User: I'd like to learn what is predicted to make a nanobody bind better to a bacterial DUF2452 domain-containing protein, a family whose function is unknown. What are the two sequences?

Expert: Residues are numbered sequentially along each chain as shown, so the nanobody numbers don't follow an antibody scheme.
Target, DUF2452 domain-containing protein: MEEQTNMQLDQIKQQIELLARQAQEIRKRRELSMMIYEAKLSFQPVIGQTYHLYQKRDDSYMVSLISPKEWGGSGPFKQYISSVKLLADHTWVEIGE
Starting nanobody: QVQLVETGGGLVQTGGSLRLSCKASGRTFDDLPMGWFRQAPGKERDFVAKIYWFLGVTTYADSVKGRFTISRDNASNMVYLLMNNLKPEDTAVYYCAAFGLYSSGSNSPGDFEYWGQGTQVTVSS

In silico complex, binder last:
Amino acid sequence: MEEQTNMQLDQIKQQIELLARQAQEIRKRRELSMMIYEAKLSFQPVIGQTYHLYQKRDDSYMVSLISPKEWGGSGPFKQYISSVKLLADHTWVEIGE
Amino acid sequence: QVQLVETGGGLVQTGGSLRLSCKASGRTFDDLPMGWFRQAPGKERDFVAKIYWFLGVTTYADSVKGRFTISRDNASNMVYLLMNNLKPEDTAVYYCAAFGLYSSGSNSPGDFEYWGQGTQVTVSS
């Protein structure tokens, strides 16, 4: 009786933690989208294609197919921010590379 | 409800330094970008600096690059502005500002949903 109630409370706790992580992921995607929008892309991104987000030395953003490894160093930018993919619903997600 | 409270303003000589602090509280989603603006008498609020939450990317107005540093402590929901090599032109009321959920990511004051009361910074010659 008490063990079953404790198991039900643990399951609810796990669901709350999952929803909290999902909400954070959505907000992180919004943060990425803000920077990509400010990059003012000169090309139409391809759904499913990996791109790389950089901050230029003037603090503006750029999105490129060229990965940080392919630049052979820091490249022409202040910093590499993240690698991203455009999903079919037109949202951007961070990827591992 | 949502409150942003600035501290650290004051009077400083040209070439001096100050650190402003901003404590944010009461936001439903406190993991959103925050920044600093300043307003000199008779002028519009001008962008100074912004910091993103998850990736920590920072952006500065050209007039403060190399002299000012924005940082944040996510655990305490504090944002800081370290101002070095201050000039009389930096004299202004400095405002802490925060994005809301639907902010678009620009550096325009109209895109920031929440604002502090402001703290005066005066740089004497």
């Amino acid at each position: 009786m008490e063990e079953q109630t404790n198991m039900q409370l643990d399951q609810i706790k796990q669901q709350i933690e999952l929803l909290a992580r999902q909400a954070q992921e959505i907000r992180k995607r919004r943060e990425l989208s803000m920077m990509i929008y400010e990059a003012k892309l000169s090309f139409q991104p391809v759904i499913g294609q990996t791109y790389h987000l950089y901050q230029k030395r003037d603090d503006s953003y750029m999105v490129s197919l060229i990965s940080p490894k392919e630049w052979g160093g820091s490249g022409p930018f202040k910093q590499y921010i993240s690698s991203v993919k455009l999903l079919a619903d037109h949202t951007w997600v961070e990827i591992g590379e | 409800q949502v409150q942003l409270v600035e501290t650290g303003g004051g009077l400083v000589q040209t070439g001096g330094s100050l650190r402003l602090s901003c404590k944010a509280s009461g936001r439903t989603f406190d993991d959103l970008p925050m920044g600093w603006f300043r307003q000199a008498p008779g002028k519009e609020r001008d962008f100074v600096a912004k910091i993103y939450w998850f990736l920590g990317v920072t952006t500065y107005a050209d007039s403060v690059k190399g002299r000012f540093t924005i940082s944040r402590d996510n655990a305490s929901n504090m944002v800081y502005l370290l101002m070095n090599n201050l000039k009389p032109e930096d004299t202004a009321v400095y405002y802490c500002a925060a994005f809301g959920l639907y902010s678009s990511g620009s550096n325009s004051p109209g895109d920031f949903e929440y604002w502090g009361q402001g703290t005066q910074v005066t740089v004497s010659s």

User: Where does the starting nanobody sit, and how is that known?

Expert: Everything here is computed, not measured: the structures are models, and the outcomes are predictions of binding taken from a model's interface score. In the modelled complex, the nanobody covers a target helix running roughly from Gln24 to Met35, plus nearby strand residues such as Gln55, Asp59, Tyr61 and Ile81. The helix offers both charge (Arg27, Lys28, Arg30, Glu31) and grease (Leu32, Met34, Met35). CDR2 supplies most of the contacts, CDR1 reaches Arg27, and CDR3 meets Arg30 and Met34. This design is the first baseline, and each candidate is compared with the best design so far.

User: Start with CDR2. What does Tyr52→Gly do?

Expert: It scores far below the baseline, which stays as it is. In the baseline, the binder's Tyr52 lies against the target's Glu31, Met34 and Met35. With Gly52, the model finds no placement it can trust, so there are no new contacts to read. A likely reason is that glycine has no side chain to cover the two methionines.

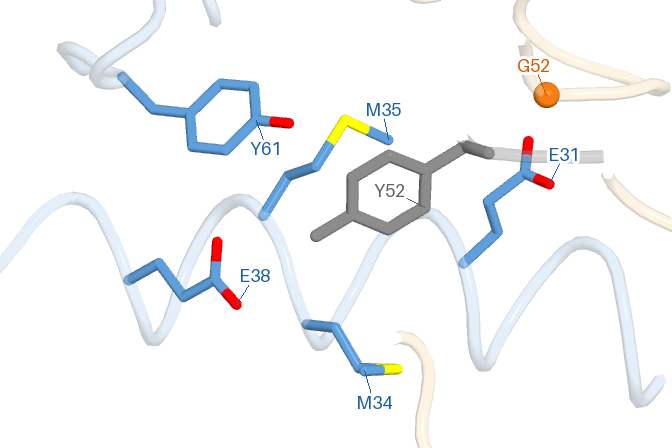
Tyr52→Gly near the target's Glu31, Met34, Met35, Glu38 and Tyr61, with the old side chain in gray, the new one in orange and the target's residues in blue. Dashes in these pictures mark polar contacts in a single prediction; the text goes by what most predictions agree on, which may be fewer bonds.

User: In CDR1, the candidate is Asp31→Trp. How does it fare?

Expert: Predicted binding is weaker, so the baseline is kept. The binder's Asp31 forms a salt bridge with the target's Arg27 and also packs against it. Trp31 still packs on Arg27, but the salt bridge is gone, and the neighboring binder residue Phe29 loses its own contact with that arginine. Losing a negative charge opposite a positive one probably costs more than the added aromatic surface returns.

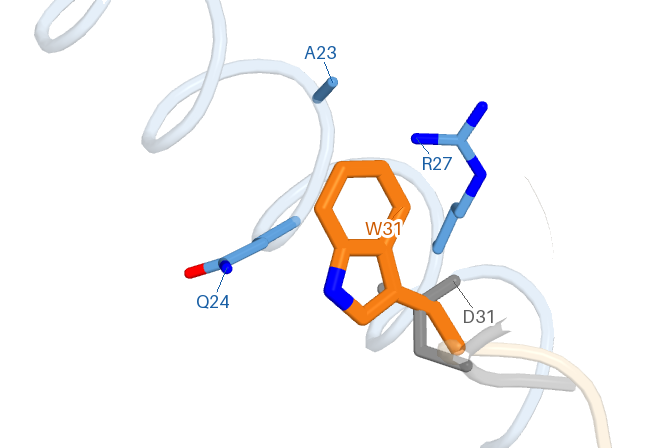
Asp31→Trp beside the target's Ala23, Gln24 and Arg27.

User: Pro33→Asp is also in CDR1. What is predicted there?

Expert: This substitution is computed to be highly unfavorable, and the baseline is unchanged. Pro33 makes only slight contact with the target's Glu31 and Met34. Once it is aspartate, the interface can no longer be modelled with confidence. Asp33 would bring a negative charge close to Glu31, also negative, and next to greasy Met34, which may be why so small a contact matters so much.

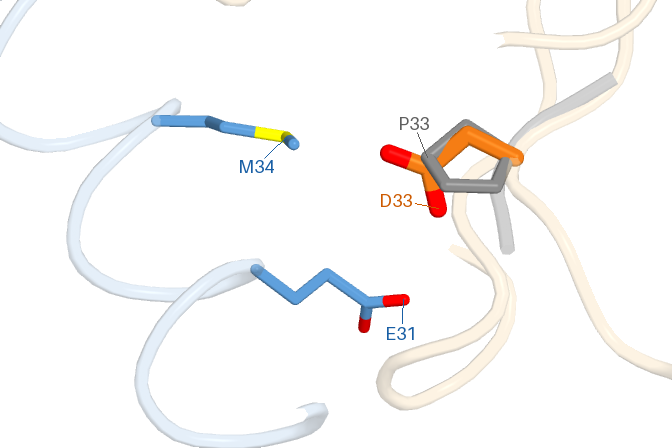
Pro33→Asp near the target's Glu31 and Met34, with the variant laid onto the earlier design's pose.

User: Back in CDR2, what about Val57→Asp?

Expert: Predicted affinity decreases sharply, and the candidate is dropped. Val57 nestles against the target's Met35, Tyr61 and Ile81, a largely nonpolar patch. For Asp57 the model gives no reliable arrangement. The plausible reading is that a charged side chain is poorly suited to a spot where valine was surrounded by grease.

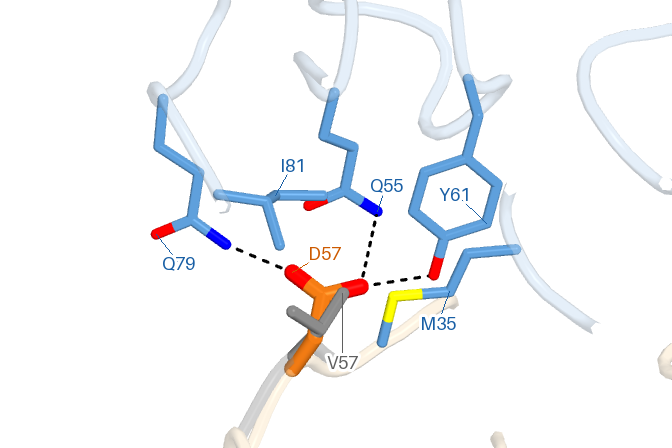
Val57→Asp near the target's Met35, Gln55, Tyr61, Gln79 and Ile81.

User: Now CDR3: Ser104→Lys?

Expert: It scores above the baseline, by a plain margin, and becomes the new baseline. The contacts don't explain why. Ser104 only grazes the target's Met34 and Tyr37, and Lys104 does the same. The gain is worth keeping, but no mechanism can be read from it.

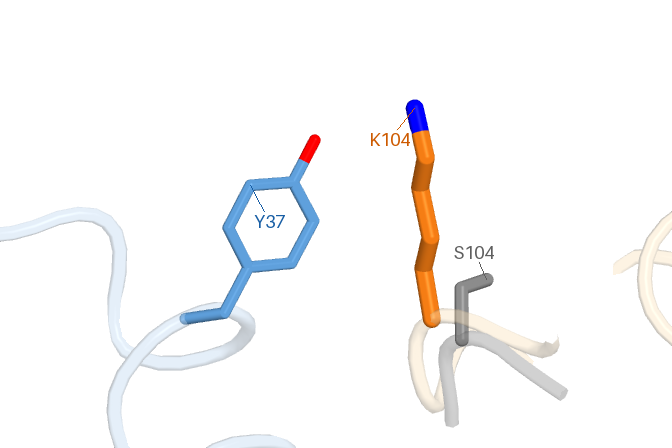
Ser104→Lys beside the target's Tyr37.

User: With Lys104 in place, the next candidate is Gly100→Arg, also in CDR3. What happens?

Expert: Predicted binding is weaker, and the Lys104 design remains the baseline. Gly100 had a hydrogen bond from its backbone to the target's Arg30, while Arg100 keeps no steady contact with the target. Two contacts appear elsewhere, with the binder's Pro33 packing on Met34 and its Lys50 forming a salt bridge with Glu38, but they don't make up the difference. Placing a bulky positive side chain near the positive Arg30 is a likely cause.

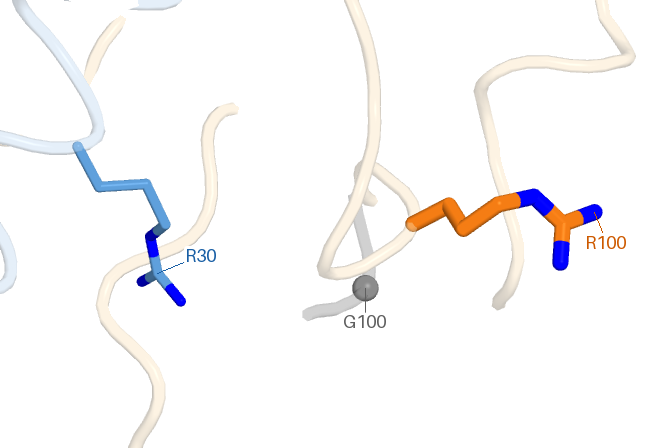
Gly100→Arg near the target's Arg30.

User: Position 31 again, this time Asp31→Leu?

Expert: The substitution is computed to be unfavorable, so Asp31 stays. Leu31 only brushes the target's Arg27, where aspartate had both packed and formed a salt bridge. The binder gains a backbone hydrogen bond from Phe29 to Arg27 and a salt bridge from Lys50 to Glu38, yet still ranks lower. Leucine can't offer a charge or a polar group to Arg27, which fits the drop.

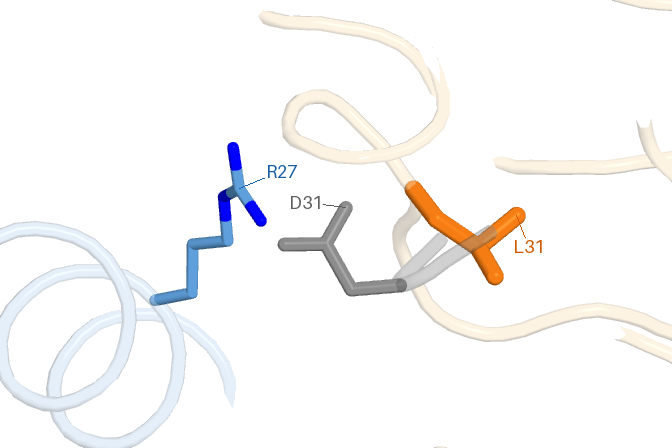
Asp31→Leu beside the target's Arg27.

User: And Asp31→Tyr?

Expert: This one comes out about level with the baseline, and it isn't carried forward. Tyr31 gives up the salt bridge to Arg27 but still packs on it, and it adds packing and a hydrogen bond to the target's Gln24. The new polar contact may offset the lost charge pairing. Neither Trp31 nor Leu31 showed such a replacement.

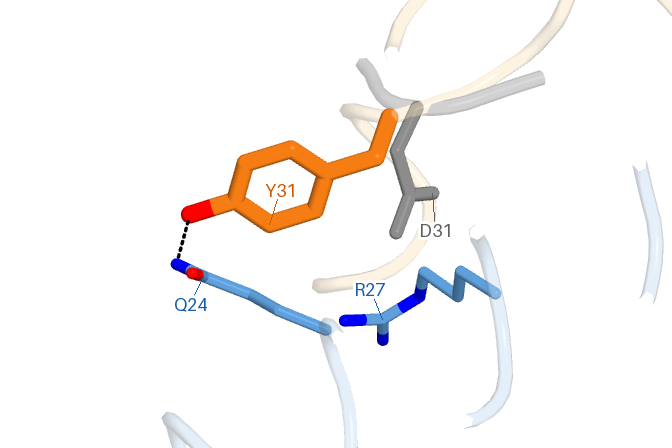
Asp31→Tyr beside the target's Gln24 and Arg27.

User: In CDR3, what does Leu101→Asp do?

Expert: Predicted affinity is essentially unchanged, and the baseline stands. In the current model, Leu101 barely meets the target's Arg30, whereas Asp101 hydrogen-bonds to it through its backbone. That extra bond brings no visible benefit. No salt bridge from the new side chain appears, so the added charge seems to go unused.

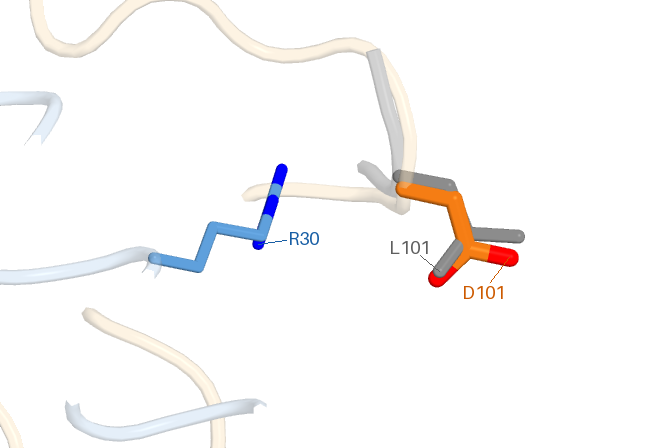
Leu101→Asp near the target's Arg30.

User: Leu55→Phe swaps one greasy CDR2 side chain for a larger one. What is predicted?

Expert: Predicted binding is stronger, a plain improvement, and this design becomes the new baseline. The binder's Leu55 packed only on the target's Leu32. Phe55 spreads over Lys28, Glu31, Leu32, Met35, Ile81, Ser82 and Glu94, and its backbone hydrogen-bonds to Glu31. The binder's own Leu32 also now packs on Arg27. The larger aromatic ring probably helps by covering more of the surface between the helix and the neighboring strands.

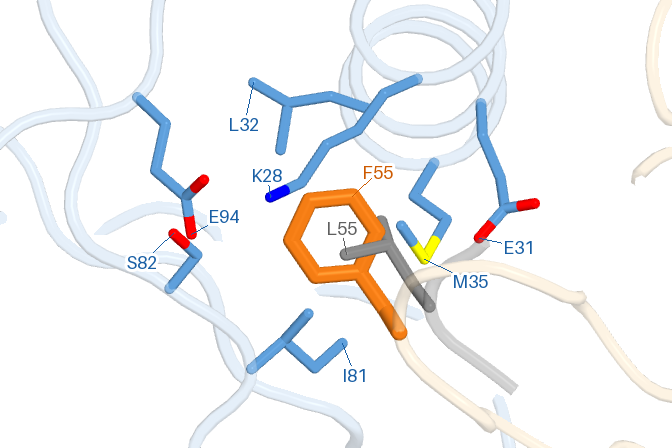
Leu55→Phe among the target's Lys28, Glu31, Leu32, Met35, Ile81, Ser82 and Glu94.

User: With Phe55 and Lys104 both in the baseline, what about Tyr52→Pro?

Expert: It scores far below the baseline and is set aside. Tyr52 still covers the target's Glu31, Met34 and Met35, but with Pro52 the model can't commit to a binding arrangement. Proline is smaller and lacks an aromatic ring, so it probably can't replace the tyrosine's coverage. Glycine at this position gave an equally poor result.

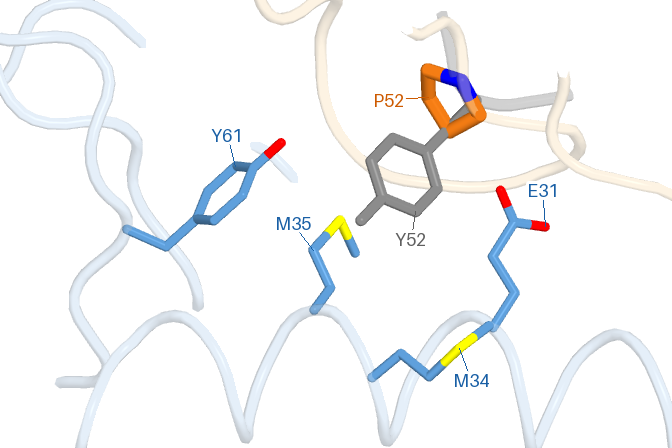
Tyr52→Pro near the target's Glu31, Met34, Met35 and Tyr61.

User: Next door, Trp53→Tyr?

Expert: There is no real change in predicted binding, and Trp53 is retained. Its recorded contact is a hydrogen bond from its backbone to the target's Glu31, and Tyr53 makes the same one. Since the backbone does the work, it makes sense that one aromatic side chain can stand in for another.

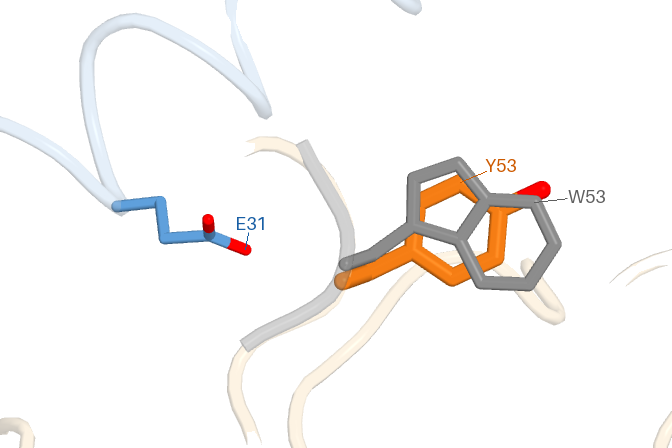
Trp53→Tyr near the target's Glu31.

User: Pro109→Glu lies toward the end of CDR3. Does it matter?

Expert: The prediction stays about where it was, and the baseline is kept. Neither Pro109 nor Glu109 has a steady contact with the target. A position that far from the interface would be expected to have little direct effect, even when a charge is added.

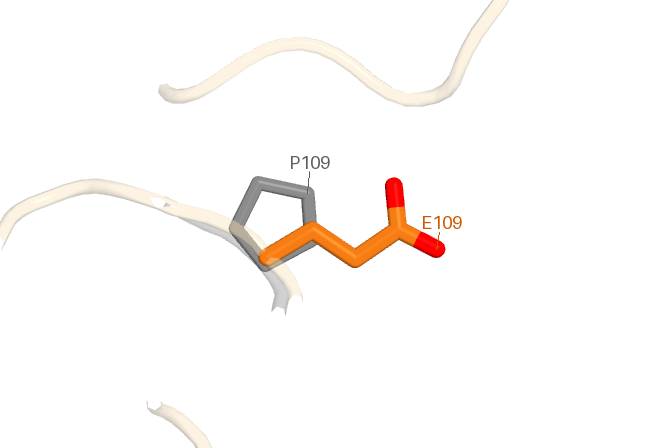
Pro109→Glu, with no target residue close enough to be drawn.

User: What about Phe54→Glu, in the middle of CDR2?

Expert: Predicted affinity falls steeply, and the substitution is rejected. Phe54 packs on the target's Gln24, Arg27, Lys28 and Glu31, and its backbone hydrogen-bonds to Glu31. For Glu54, no dependable interface is modelled. The nearby Arg27 and Lys28 might seem to welcome a negative charge, but evidently that isn't enough here. Loss of the broad aromatic surface is the likelier reason, though closeness to Glu31 may add to it.

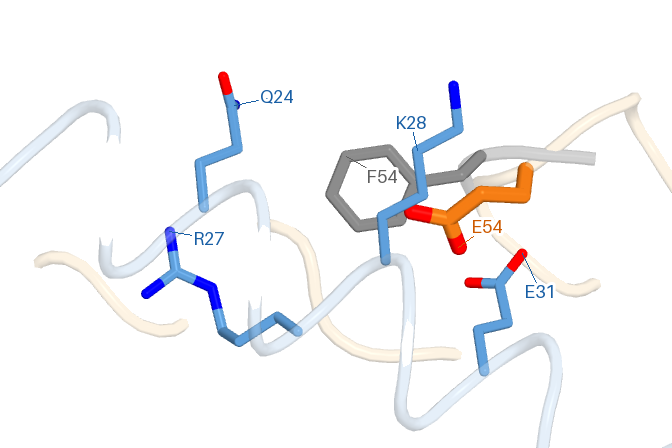
Phe54→Glu near the target's Gln24, Arg27, Lys28 and Glu31, with the variant laid onto the earlier design's pose.

User: The binder's Leu32, in CDR1, now touches Arg27. What does Leu32→Pro do?

Expert: It ranks level with the baseline, which doesn't change. Pro32 has no steady contact with the target, and the binder's Phe29 also lets go of Arg27. Meanwhile, Gly100 regains a backbone hydrogen bond to Arg30. These shifts may balance out, and the packing by Leu32 looks dispensable.

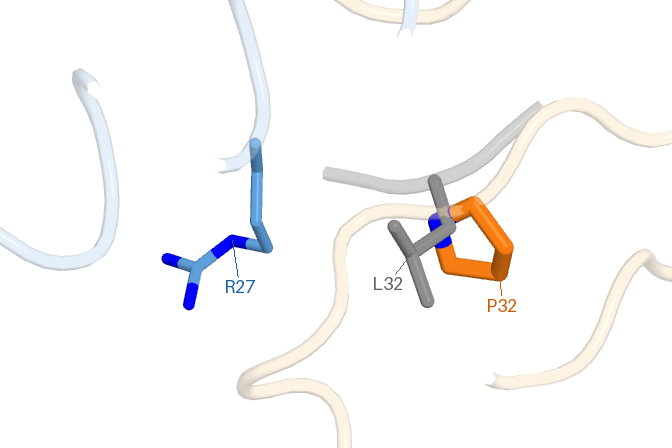
Leu32→Pro near the target's Arg27.

User: Phe29→Trp, also in CDR1?

Expert: Predicted binding holds steady, and Phe29 remains. Both side chains pack on the target's Arg27. One aromatic group replaces another, and the larger ring earns nothing extra.

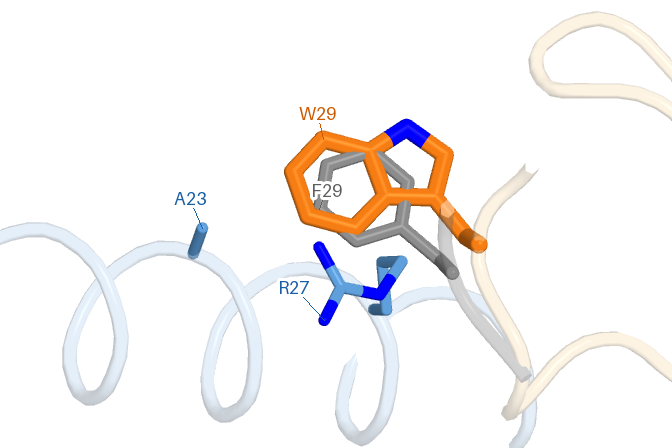
Phe29→Trp near the target's Ala23 and Arg27.

User: Position 52 once more: Tyr52→Trp?

Expert: The two designs are computed to be about equally favorable, so the baseline stays. Trp52 keeps the packing on the target's Glu31, Met34 and Met35 and adds a hydrogen bond to Tyr61. In exchange, the binder's Leu32 loses Arg27 and its Val57 loses Met35. Unlike glycine and proline, tryptophan preserves a large aromatic surface, which probably explains why it is tolerated.

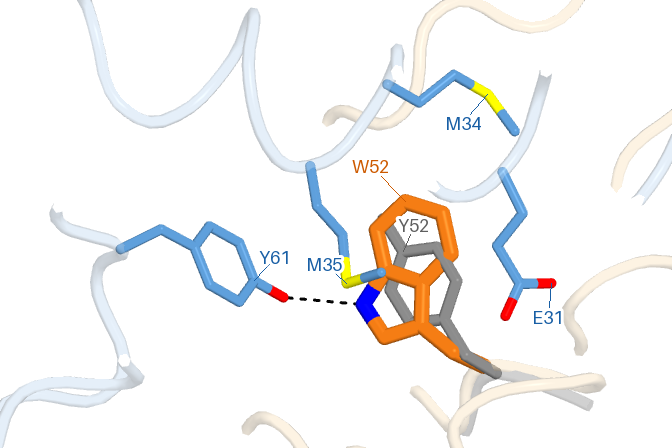
Tyr52→Trp near the target's Glu31, Met34, Met35 and Tyr61.

User: And Leu32→Ser?

Expert: The score barely moves, and Leu32 is kept. Ser32 has no steady contact with the target, while Gly100 again picks up its backbone hydrogen bond to Arg30. As with proline, losing the leucine's packing on Arg27 carries no clear predicted cost.

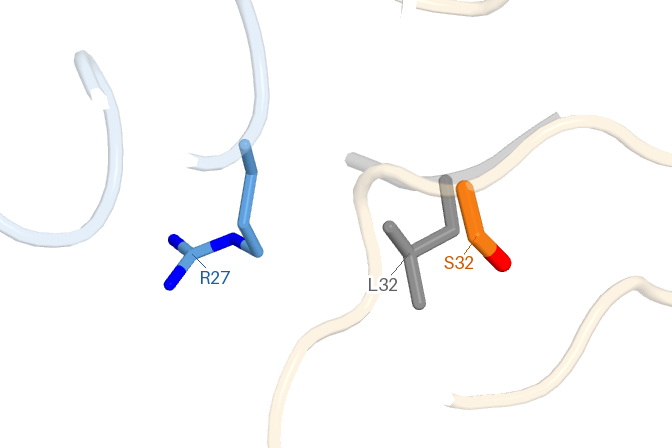
Leu32→Ser near the target's Arg27.

User: Which design is best overall, then?

Expert: The best is the baseline carrying Ser104→Lys and Leu55→Phe. It ranks far above the starting design, although its modelled interface is only moderately confident, and whether it really binds is unknown.
Final nanobody: QVQLVETGGGLVQTGGSLRLSCKASGRTFDDLPMGWFRQAPGKERDFVAKIYWFFGVTTYADSVKGRFTISRDNASNMVYLLMNNLKPEDTAVYYCAAFGLYSKGSNSPGDFEYWGQGTQVTVSS

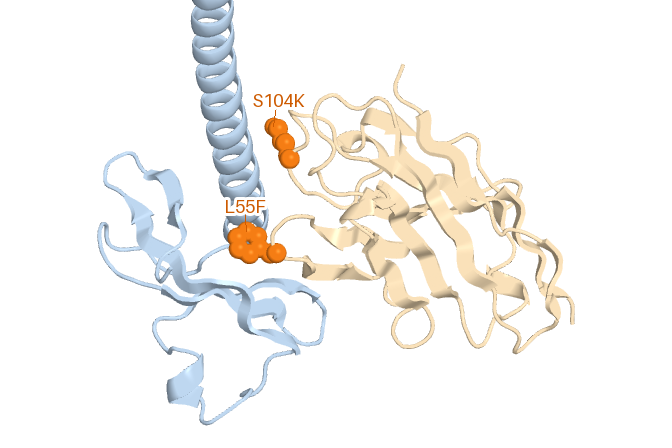
The whole final complex, with the target in pale blue, the nanobody in pale orange and the side chains that differ from the start as orange spheres.

User: What does this target want from a binder?

Expert: The predictions favor a CDR2 rich in nonpolar and aromatic side chains, laid across the helix and the strands beside it. Position 52 needs a large aromatic: tyrosine and tryptophan rank alike, while glycine and proline fare far worse. Phenylalanine at 55 is favored over leucine and reaches both helix and strands. Keep phenylalanine at 54 and valine at 57. Only an acidic replacement was tried at each, and both were strongly disfavored, so other nonpolar choices remain open.

In CDR1, position 31 should give the Arg27 and Gln24 region a polar partner. Aspartate and tyrosine do so, while tryptophan and leucine rank lower. An aromatic at 29 suits Arg27, with phenylalanine and tryptophan equivalent. Avoid aspartate at 33, close to Glu31.

In CDR3, avoid arginine at 100, near the target's Arg30. Lysine at 104 is favored, but for reasons the contacts don't show.

Other positions are more forgiving. Position 32 accepts leucine, proline or serine, 53 accepts tryptophan or tyrosine, 101 accepts leucine or aspartate, and 109 accepts proline or glutamate. The broader lesson is that a new contact is not automatically a gain: several candidates picked up hydrogen bonds or salt bridges without any predicted improvement. What seems to matter in these predictions is whether the whole interface, especially its nonpolar core, stays covered.